The chemical problem at this site on RepA, a replication protein from Corynebacterium, was to cover a patch of exposed hydrocarbon and aromatic rings while accommodating the charged groups scattered around it. Burying the greasy surface is favorable, but a charge stripped of its water needs a partner in return. A script made successive swaps in a 78-residue minibinder, and each mutant was compared with the best design so far. Nothing was tested at the bench; every structure and every effect on binding is a computed prediction.

The target sequence: MRELNKPRSMDIYIWLTVKQYWLAKNNREAYTFTWDMIAANFATSEITSTTQMRDFRRRTKEAIEEVSKVWPNSGIEANTDGVTVTRTAPSVHQKPPRPELD

The starting binder: SPFEELLKQLPPEERRVAILQREAMRRYAPNFKIFPELRRNPKTGKPFVAFLVRDEDGKEFSLLDPSALDVFEKLLNS

The predicted pose of the binder on its target:
Amino acid sequence: MRELNKPRSMDIYIWLTVKQYWLAKNNREAYTFTWDMIAANFATSEITSTTQMRDFRRRTKEAIEEVSKVWPNSGIEANTDGVTVTRTAPSVHQKPPRPELD
Amino acid sequence: SPFEELLKQLPPEERRVAILQREAMRRYAPNFKIFPELRRNPKTGKPFVAFLVRDEDGKEFSLLDPSALDVFEKLLNS
Repeated sequence: MRELNKPRSMDIYIWLTVKQYWLAKNNREAYTFTWDMIAANFATSEITSTTQMRDFRRRTKEAIEEVSKVWPNSGIEANTDGVTVTRTAPSVHQKPPRPELD
Repeated sequence: SPFEELLKQLPPEERRVAILQREAMRRYAPNFKIFPELRRNPKTGKPFVAFLVRDEDGKEFSLLDPSALDVFEKLLNS
């Protein structure tokens, strides 16, 4: 069985794309995924202590910042309650911002 | 498999990116059908795997464009 190597930012990018699709499909403007829900999706090992959860939240916030550098206005924001995804304006599939070539 | 045949046409670094993308899609959208397709990044000329996705209602969308691949490569190698 192949070992899974999942950089957190890549996972968050794909997850965010799916959640943006879900918001648009269900006509929802935003949703806040609790930190427990986020950990269930992204933690690579069991989180059993307050220190581990705090470290997980910090690393996840850093990963979200990396995604935001390449997808500005993607509608993702980490906060005290969890991670909030706010629906972006167009279409079922919103293309990530196209880089300006010039 | 069709996906494995596409991987053989990629450089090793793009293969890893494509595998991670497919695995993430299967994890976060298990009810979607995924149709990989070999394409070339028009900016760099490099081959990559695009993913057309069909949801449970048959609605289709494209998950990634060429700029997203640059993102994944940078994130993977950082």

In the starting model, the binder's second helix laid L20 against target M10 and A24 against target I14, while its R27 and Y28 engaged target D11. The loop that followed placed binder A29 on target V18. Binder F32, D55 and F61 gathered around target Y21, and the acidic binder residues 55 to 57 faced target K25. Binder L63 rested on target T17, and the binder's third helix covered target M10, Y13 and V70.

The M25→L + S78→Q mutant was predicted to bind more avidly than the starting design. Binder M25 had only grazed target I14, whereas the branched leucine settled against it. At the binder's C-terminus, serine had found no lasting partner, but the longer glutamine reached a hydrogen bond with target E66. Either change could account for the gain, and both were carried forward.

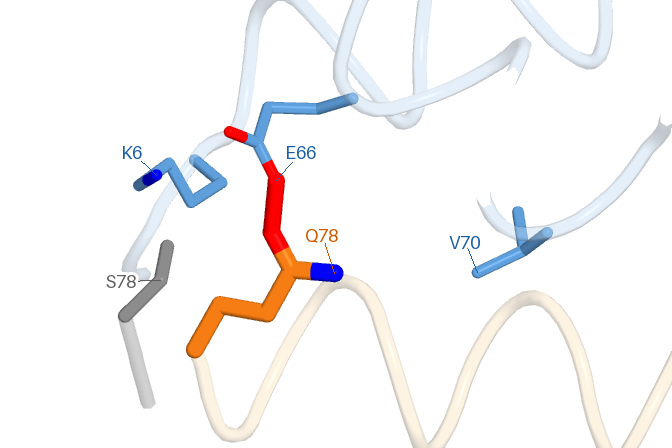
The S78→Q swap near target K6, E66 and V70, with the old side chain in gray, the new one in orange and target residues in blue. These views use one predicted model apiece and draw its polar contacts as dashes; the discussion ignores those that don't recur across predictions.

In the calculations, L52→Q + E60→D + V71→F appeared to be neutral. Binder position 52 stayed off the target, and shortening E60 withdrew its faint contact with the target's K95–R98 loop. Phenylalanine at 71 met the same target residues as valine had, Y13 and V70, so its bulk reached nothing new. The pose shifted, and binder L75 lost target V70. These swaps were not kept.

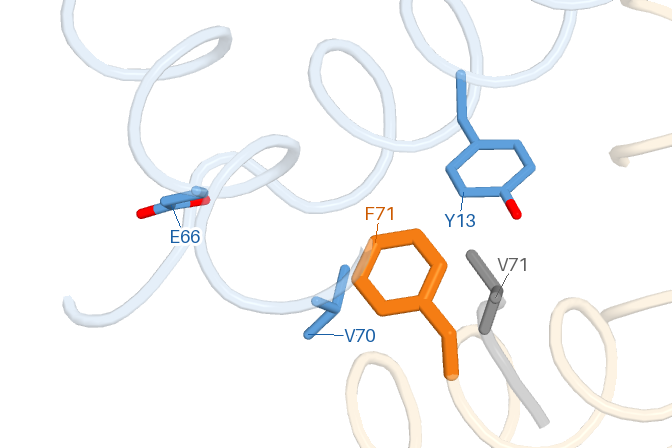
The V71→F swap beside target Y13, E66 and V70.

Predicted binding after Y28→F + D57→W was reduced. Phenylalanine preserved the tyrosine's packing against target D11, W15, N41 and F42, but it gave up the hydrogen bonds to D11 and the N41 backbone. Tryptophan at 57 could lie against target K25 but could not pair with its charge as aspartate had. Both swaps traded polar interactions for packing alone, and their costs could not be separated. The pair was dropped.

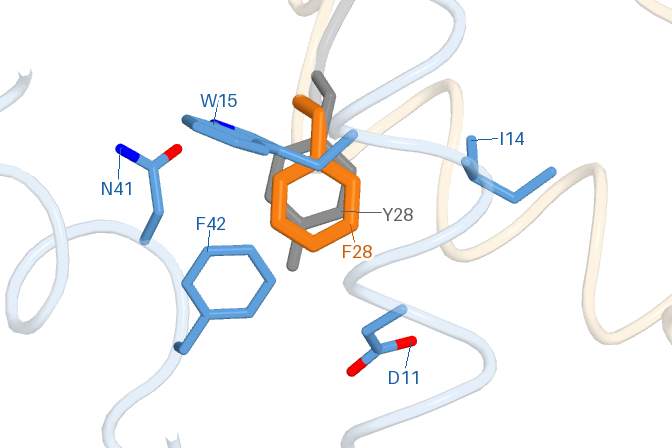
The Y28→F swap among target D11, I14, W15, N41 and F42.

The D57→S + F61→Y mutant was also expected to bind less avidly than the best design so far. Serine abandoned the salt bridge to target K25, while tyrosine kept target Y21 and added V92. The pose shifted, bringing binder F32 onto target V18 but costing binder D55 its hold on both Y21 and K25. That unraveling of the polar cluster was a plausible reason for the decline, and neither swap was retained.

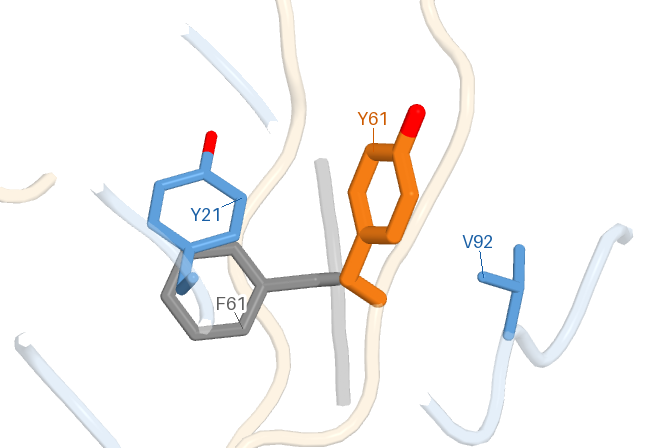
The F61→Y swap with target Y21 and V92, the old binder laid onto the new pose.

By the model's estimate, A24→P + R27→E + L63→I compromised binding severely. The complex could not be placed reliably, so only the old contacts offered clues. Proline would disrupt the binder helix where A24 met target I14, and glutamate would put a negative charge where R27 had paired with target D11. Isoleucine would also reshape the contact with target T17. With so many possible faults, none could be singled out, and the mutant was discarded.

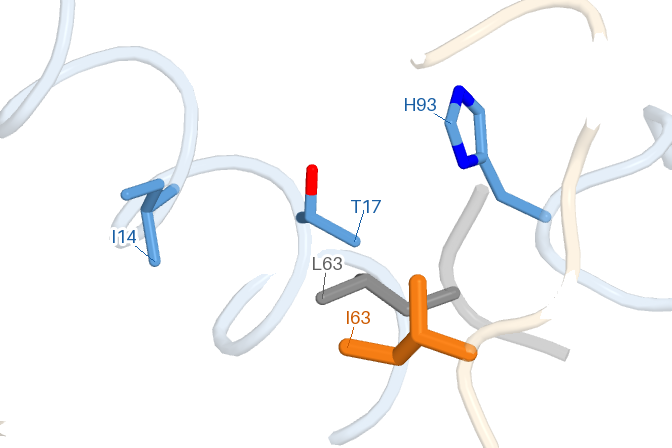
The L63→I swap near target I14, T17 and H93.

Computed binding fell after R16→L + L63→Y + Q78→N. Binder R16 had brushed target N5, and its replacement leaned on target L4. Tyrosine at 63 stayed against target T17 and hydrogen-bonded to it and to the I14 backbone. The shorter asparagine at 78 lost target E66, making a backbone hydrogen bond with target K6 instead. New hydrogen bonds need not repay the cost of removing water from polar groups, though the contacts did not identify a culprit. The best design so far stood.

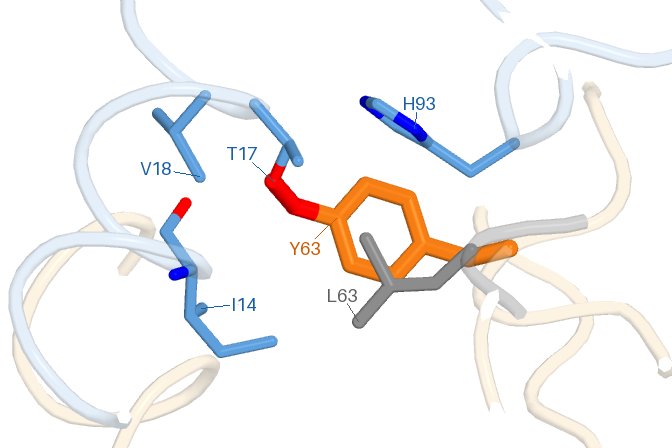
The L63→Y swap among target I14, T17, V18 and H93.

The V17→A + A29→K mutant was predicted to bind far less avidly, and it yielded no trustworthy complex. Binder A29 had sat against target V18, a nonpolar spot that probably suited a methyl group better than a long, charged lysine. Binder V17 had made no consistent target contact, but trimming it might have loosened the binder's own fold. Both were left unchanged.

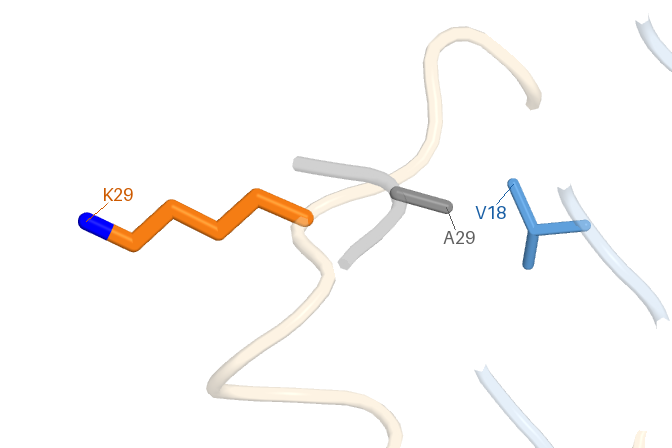
The A29→K swap at target V18, with the mutant laid onto the earlier design's pose.

In the prediction, L52→Q + F61→Y appeared to weaken binding. Position 52 again stayed clear of the target, and tyrosine at 61 met target Y21 much as phenylalanine had, so the contacts explained little. However, L52→Q had already appeared in a neutral mutant, whereas both mutants carrying F61→Y had declined. That cast suspicion on the added hydroxyl, and the pair was set aside.

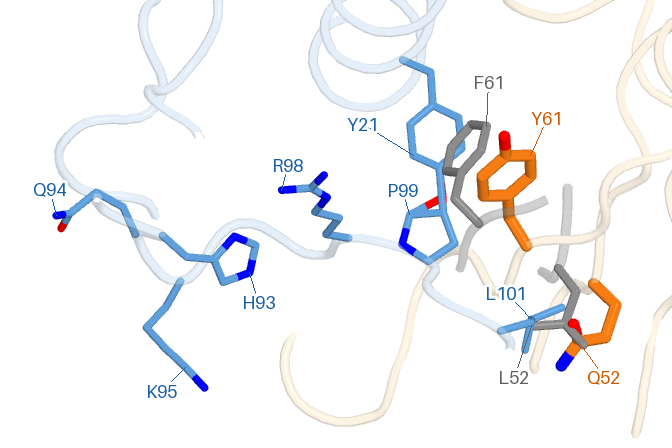
The F61→Y and L52→Q swaps with target Y21 and loop residues including H93, K95 and R98.

Expected binding after F35→H + D55→Y was sharply reduced, with no dependable model of the complex. Binder D55 had packed against and hydrogen-bonded to target Y21 while pairing with target K25. A bulky, neutral tyrosine was unlikely to reproduce that arrangement. Binder F35 lay off the interface, although a more polar ring there could have disturbed the fold. Neither swap went forward.

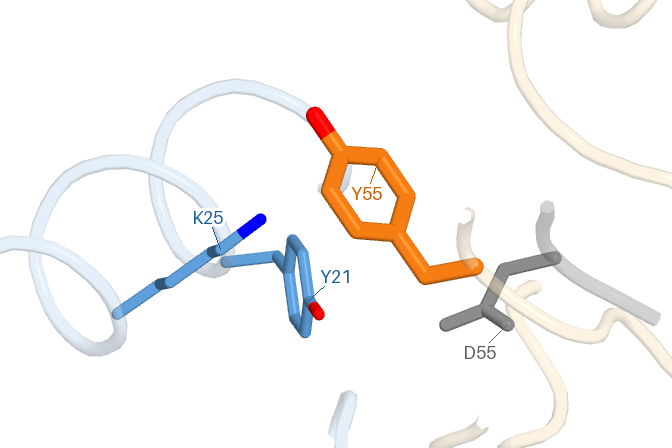
The D55→Y swap beside target Y21 and K25.

The R27→F + L63→S mutant was likewise predicted to bind much less avidly than the best design so far. Its placement on the target was too uncertain to interpret. Phenylalanine could not replace the arginine's salt bridge to target D11, and serine removed most of the hydrocarbon that had covered target T17. Both severe losses involving position 27 had also altered position 63, so the blame remained unassigned. This mutant was dropped too.

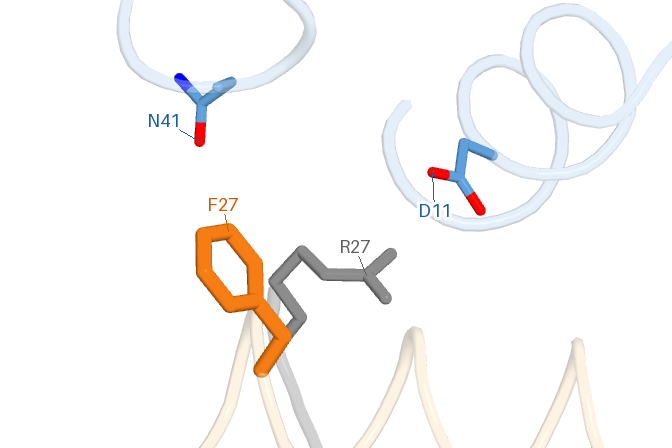
The R27→F swap near target D11 and N41, with the mutant laid onto the earlier design's pose.

As modelled, Q21→R + Q78→N appeared to compromise binding. Neither residue at binder position 21 engaged the target consistently. Asparagine at 78 only skimmed target K6 and E66, without the hydrogen bond that glutamine had made. Both mutants with this shorter amide had now declined, suggesting that reach mattered, although neither isolated the swap. Both glutamines stayed.

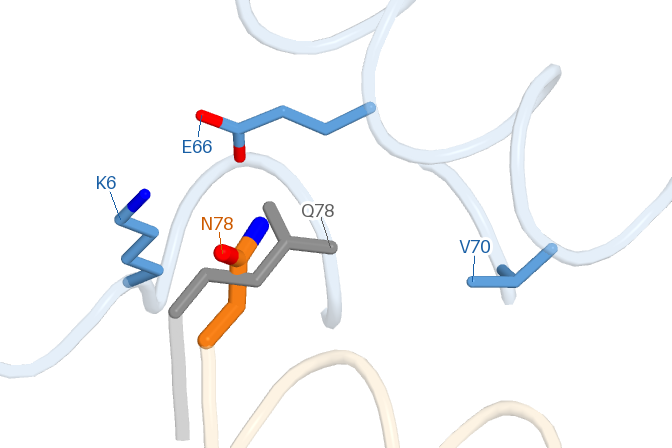
The Q78→N swap near target K6, E66 and V70.

Predicted binding after A68→G + F72→M was essentially unchanged. Glycine retained only a glancing contact with target Y13, while flexible methionine covered target M10, Y13 and I14 just as phenylalanine had. That patch apparently did not require a ring at position 72. Binder Y28 also lost its hydrogen bond to target D11, hinting that this bond was dispensable. With no gain, the swaps were not adopted.

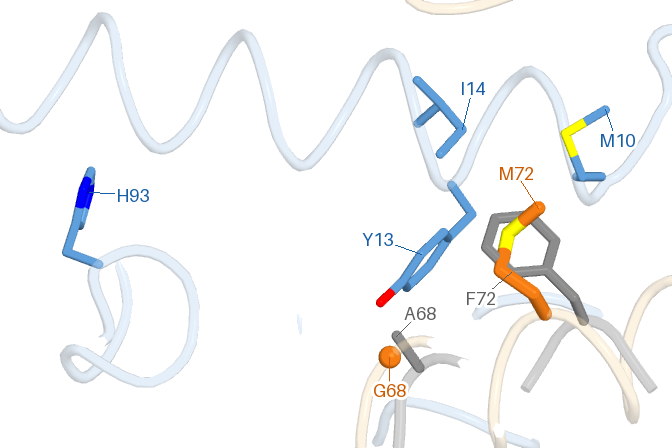
The F72→M and A68→G swaps with target M10, Y13, I14 and H93.

The R54→W + L63→T mutant was expected to bind less avidly than the best design so far. Binder position 54 had no regular target partner before or after. Threonine, smaller and more polar than leucine, lost contact with target T17, and the pose shifted. Poorer coverage of that helix was the simplest reading, though tryptophan could have acted indirectly. The mutant was passed over.

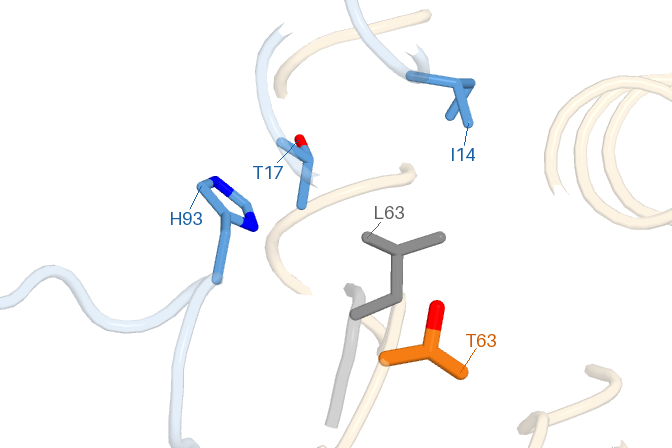
The L63→T swap near target I14, T17 and H93.

In the computation, A29→V + L75→F appeared to damage binding badly, leaving no credible docked arrangement. Binder L75 had fitted among target S9, M10, E66 and V70, where a rigid ring might have been awkward. Valine added bulk where binder A29 met target V18. Lysine there had also accompanied a large loss, consistent with a tight space, but each came with another swap. Both original residues were kept.

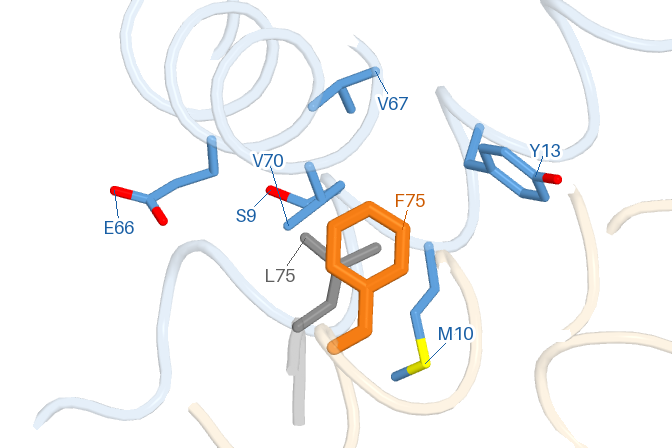
The L75→F swap among target S9, M10, Y13, E66, V67 and V70.

Modelled binding after K59→Y + S62→E + F72→M was improved. Binder K59 had scarcely reached target Y21, whereas tyrosine lay along target K95, P96 and P97; proline rings make good partners for an aromatic face. Glutamate at 62 gave up serine's contact with K95, and methionine again covered target M10, Y13 and I14. As the pose shifted, binder L63 gained target I14, binder L75 lost target M10, and binder Y28 lost its hydrogen bond to target D11. The new loop contact was an attractive but unproven explanation, and all three swaps were carried forward.

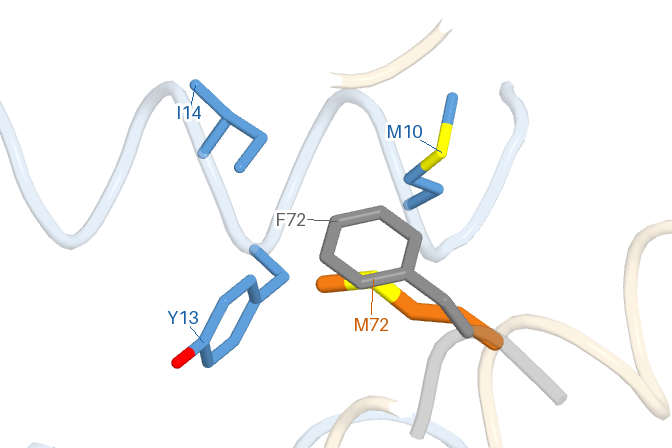
The F72→M swap with target M10, Y13 and I14, the old binder laid onto the new pose.

The A24→R + A68→G mutant was predicted to bind more avidly than this new best design. Arginine kept the alanine's contact with target I14 and extended to a salt bridge with target D11, taking over from binder R27. Its hydrocarbon stem and charged tip suited these adjacent greasy and acidic residues. Glycine again loosened the contact with target Y13. Elsewhere, binder E13, E14 and Q21 gained target M1, R2 and I14 respectively, while binder L76 left target M10. Since A68→G had earlier been part of a neutral pair, arginine seemed the likelier contributor. Both were retained.

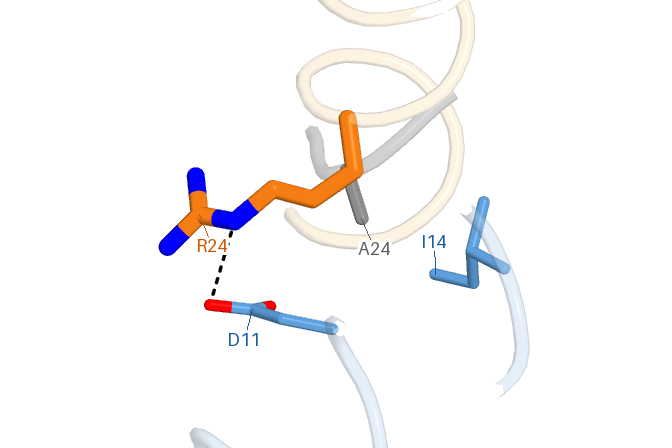
The A24→R swap beside target D11 and I14.

According to the model, L63→F + V71→I appeared to boost binding. By then binder L63 touched target Y13, I14 and T17; phenylalanine kept that packing, though not the backbone hydrogen bond to Y13. Isoleucine met target Y13, V70 and W71, as valine had. Binder L52, F61 and Q78 lost contacts with target R98, T17 and N5 respectively. Neither swap found a new partner, so the contacts did not explain the gain, although slightly larger nonpolar side chains may have filled the same spaces better. Both were kept.

That mutant was the best design overall. It was predicted to bind far better than the start, with a confidently modelled interface, and carried A24→R + M25→L + K59→Y + S62→E + L63→F + A68→G + V71→I + F72→M + S78→Q.

The final binder: SPFEELLKQLPPEERRVAILQRERLRRYAPNFKIFPELRRNPKTGKPFVAFLVRDEDGYEFEFLDPSGLDIMEKLLNQ

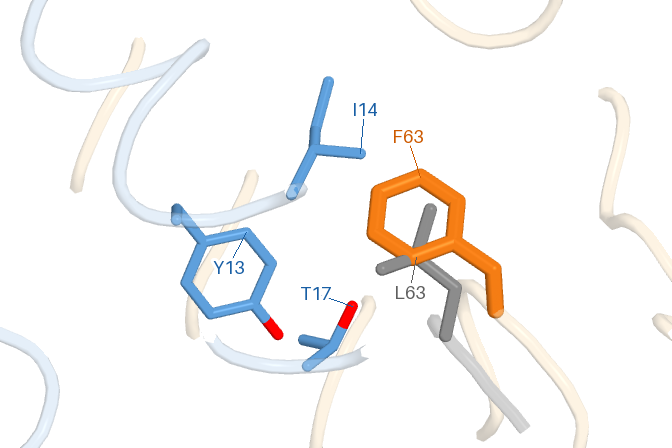
The L63→F swap against target Y13, I14 and T17.



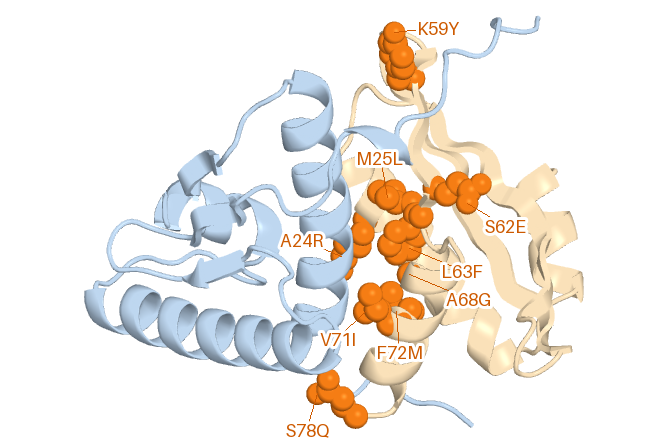
The whole final complex, with the target in pale blue, the binder in pale orange and side chains that differ from the start as orange spheres.

Taken together, the predictions favored nonpolar cover over target M10, Y13, I14, T17 and V70, supplied by binder L20, L25, F63, I71, M72 and L75. They favored aromatic rings at binder 28 against target W15 and F42, at binder 32 and 61 against target Y21, and at binder 59 along the target's proline-rich loop. Around that core, the preferred design matched charges: binder R24 with target D11, binder D55 and D57 with target K25, and binder E60 and E62 with target R98 and K95. Binder Q78 ended up hydrogen-bonded to the backbone of target E66.

Because the swaps came in groups, the cautions remained inferences. The predictions argued against enlarging binder A29, removing the acids at 55 and 57, shortening Q78, or putting proline in the second helix. They also disfavored a hydroxyl on the ring at 61, small or polar residues at 63, a ring at 75, and leaving target D11 without a positive partner.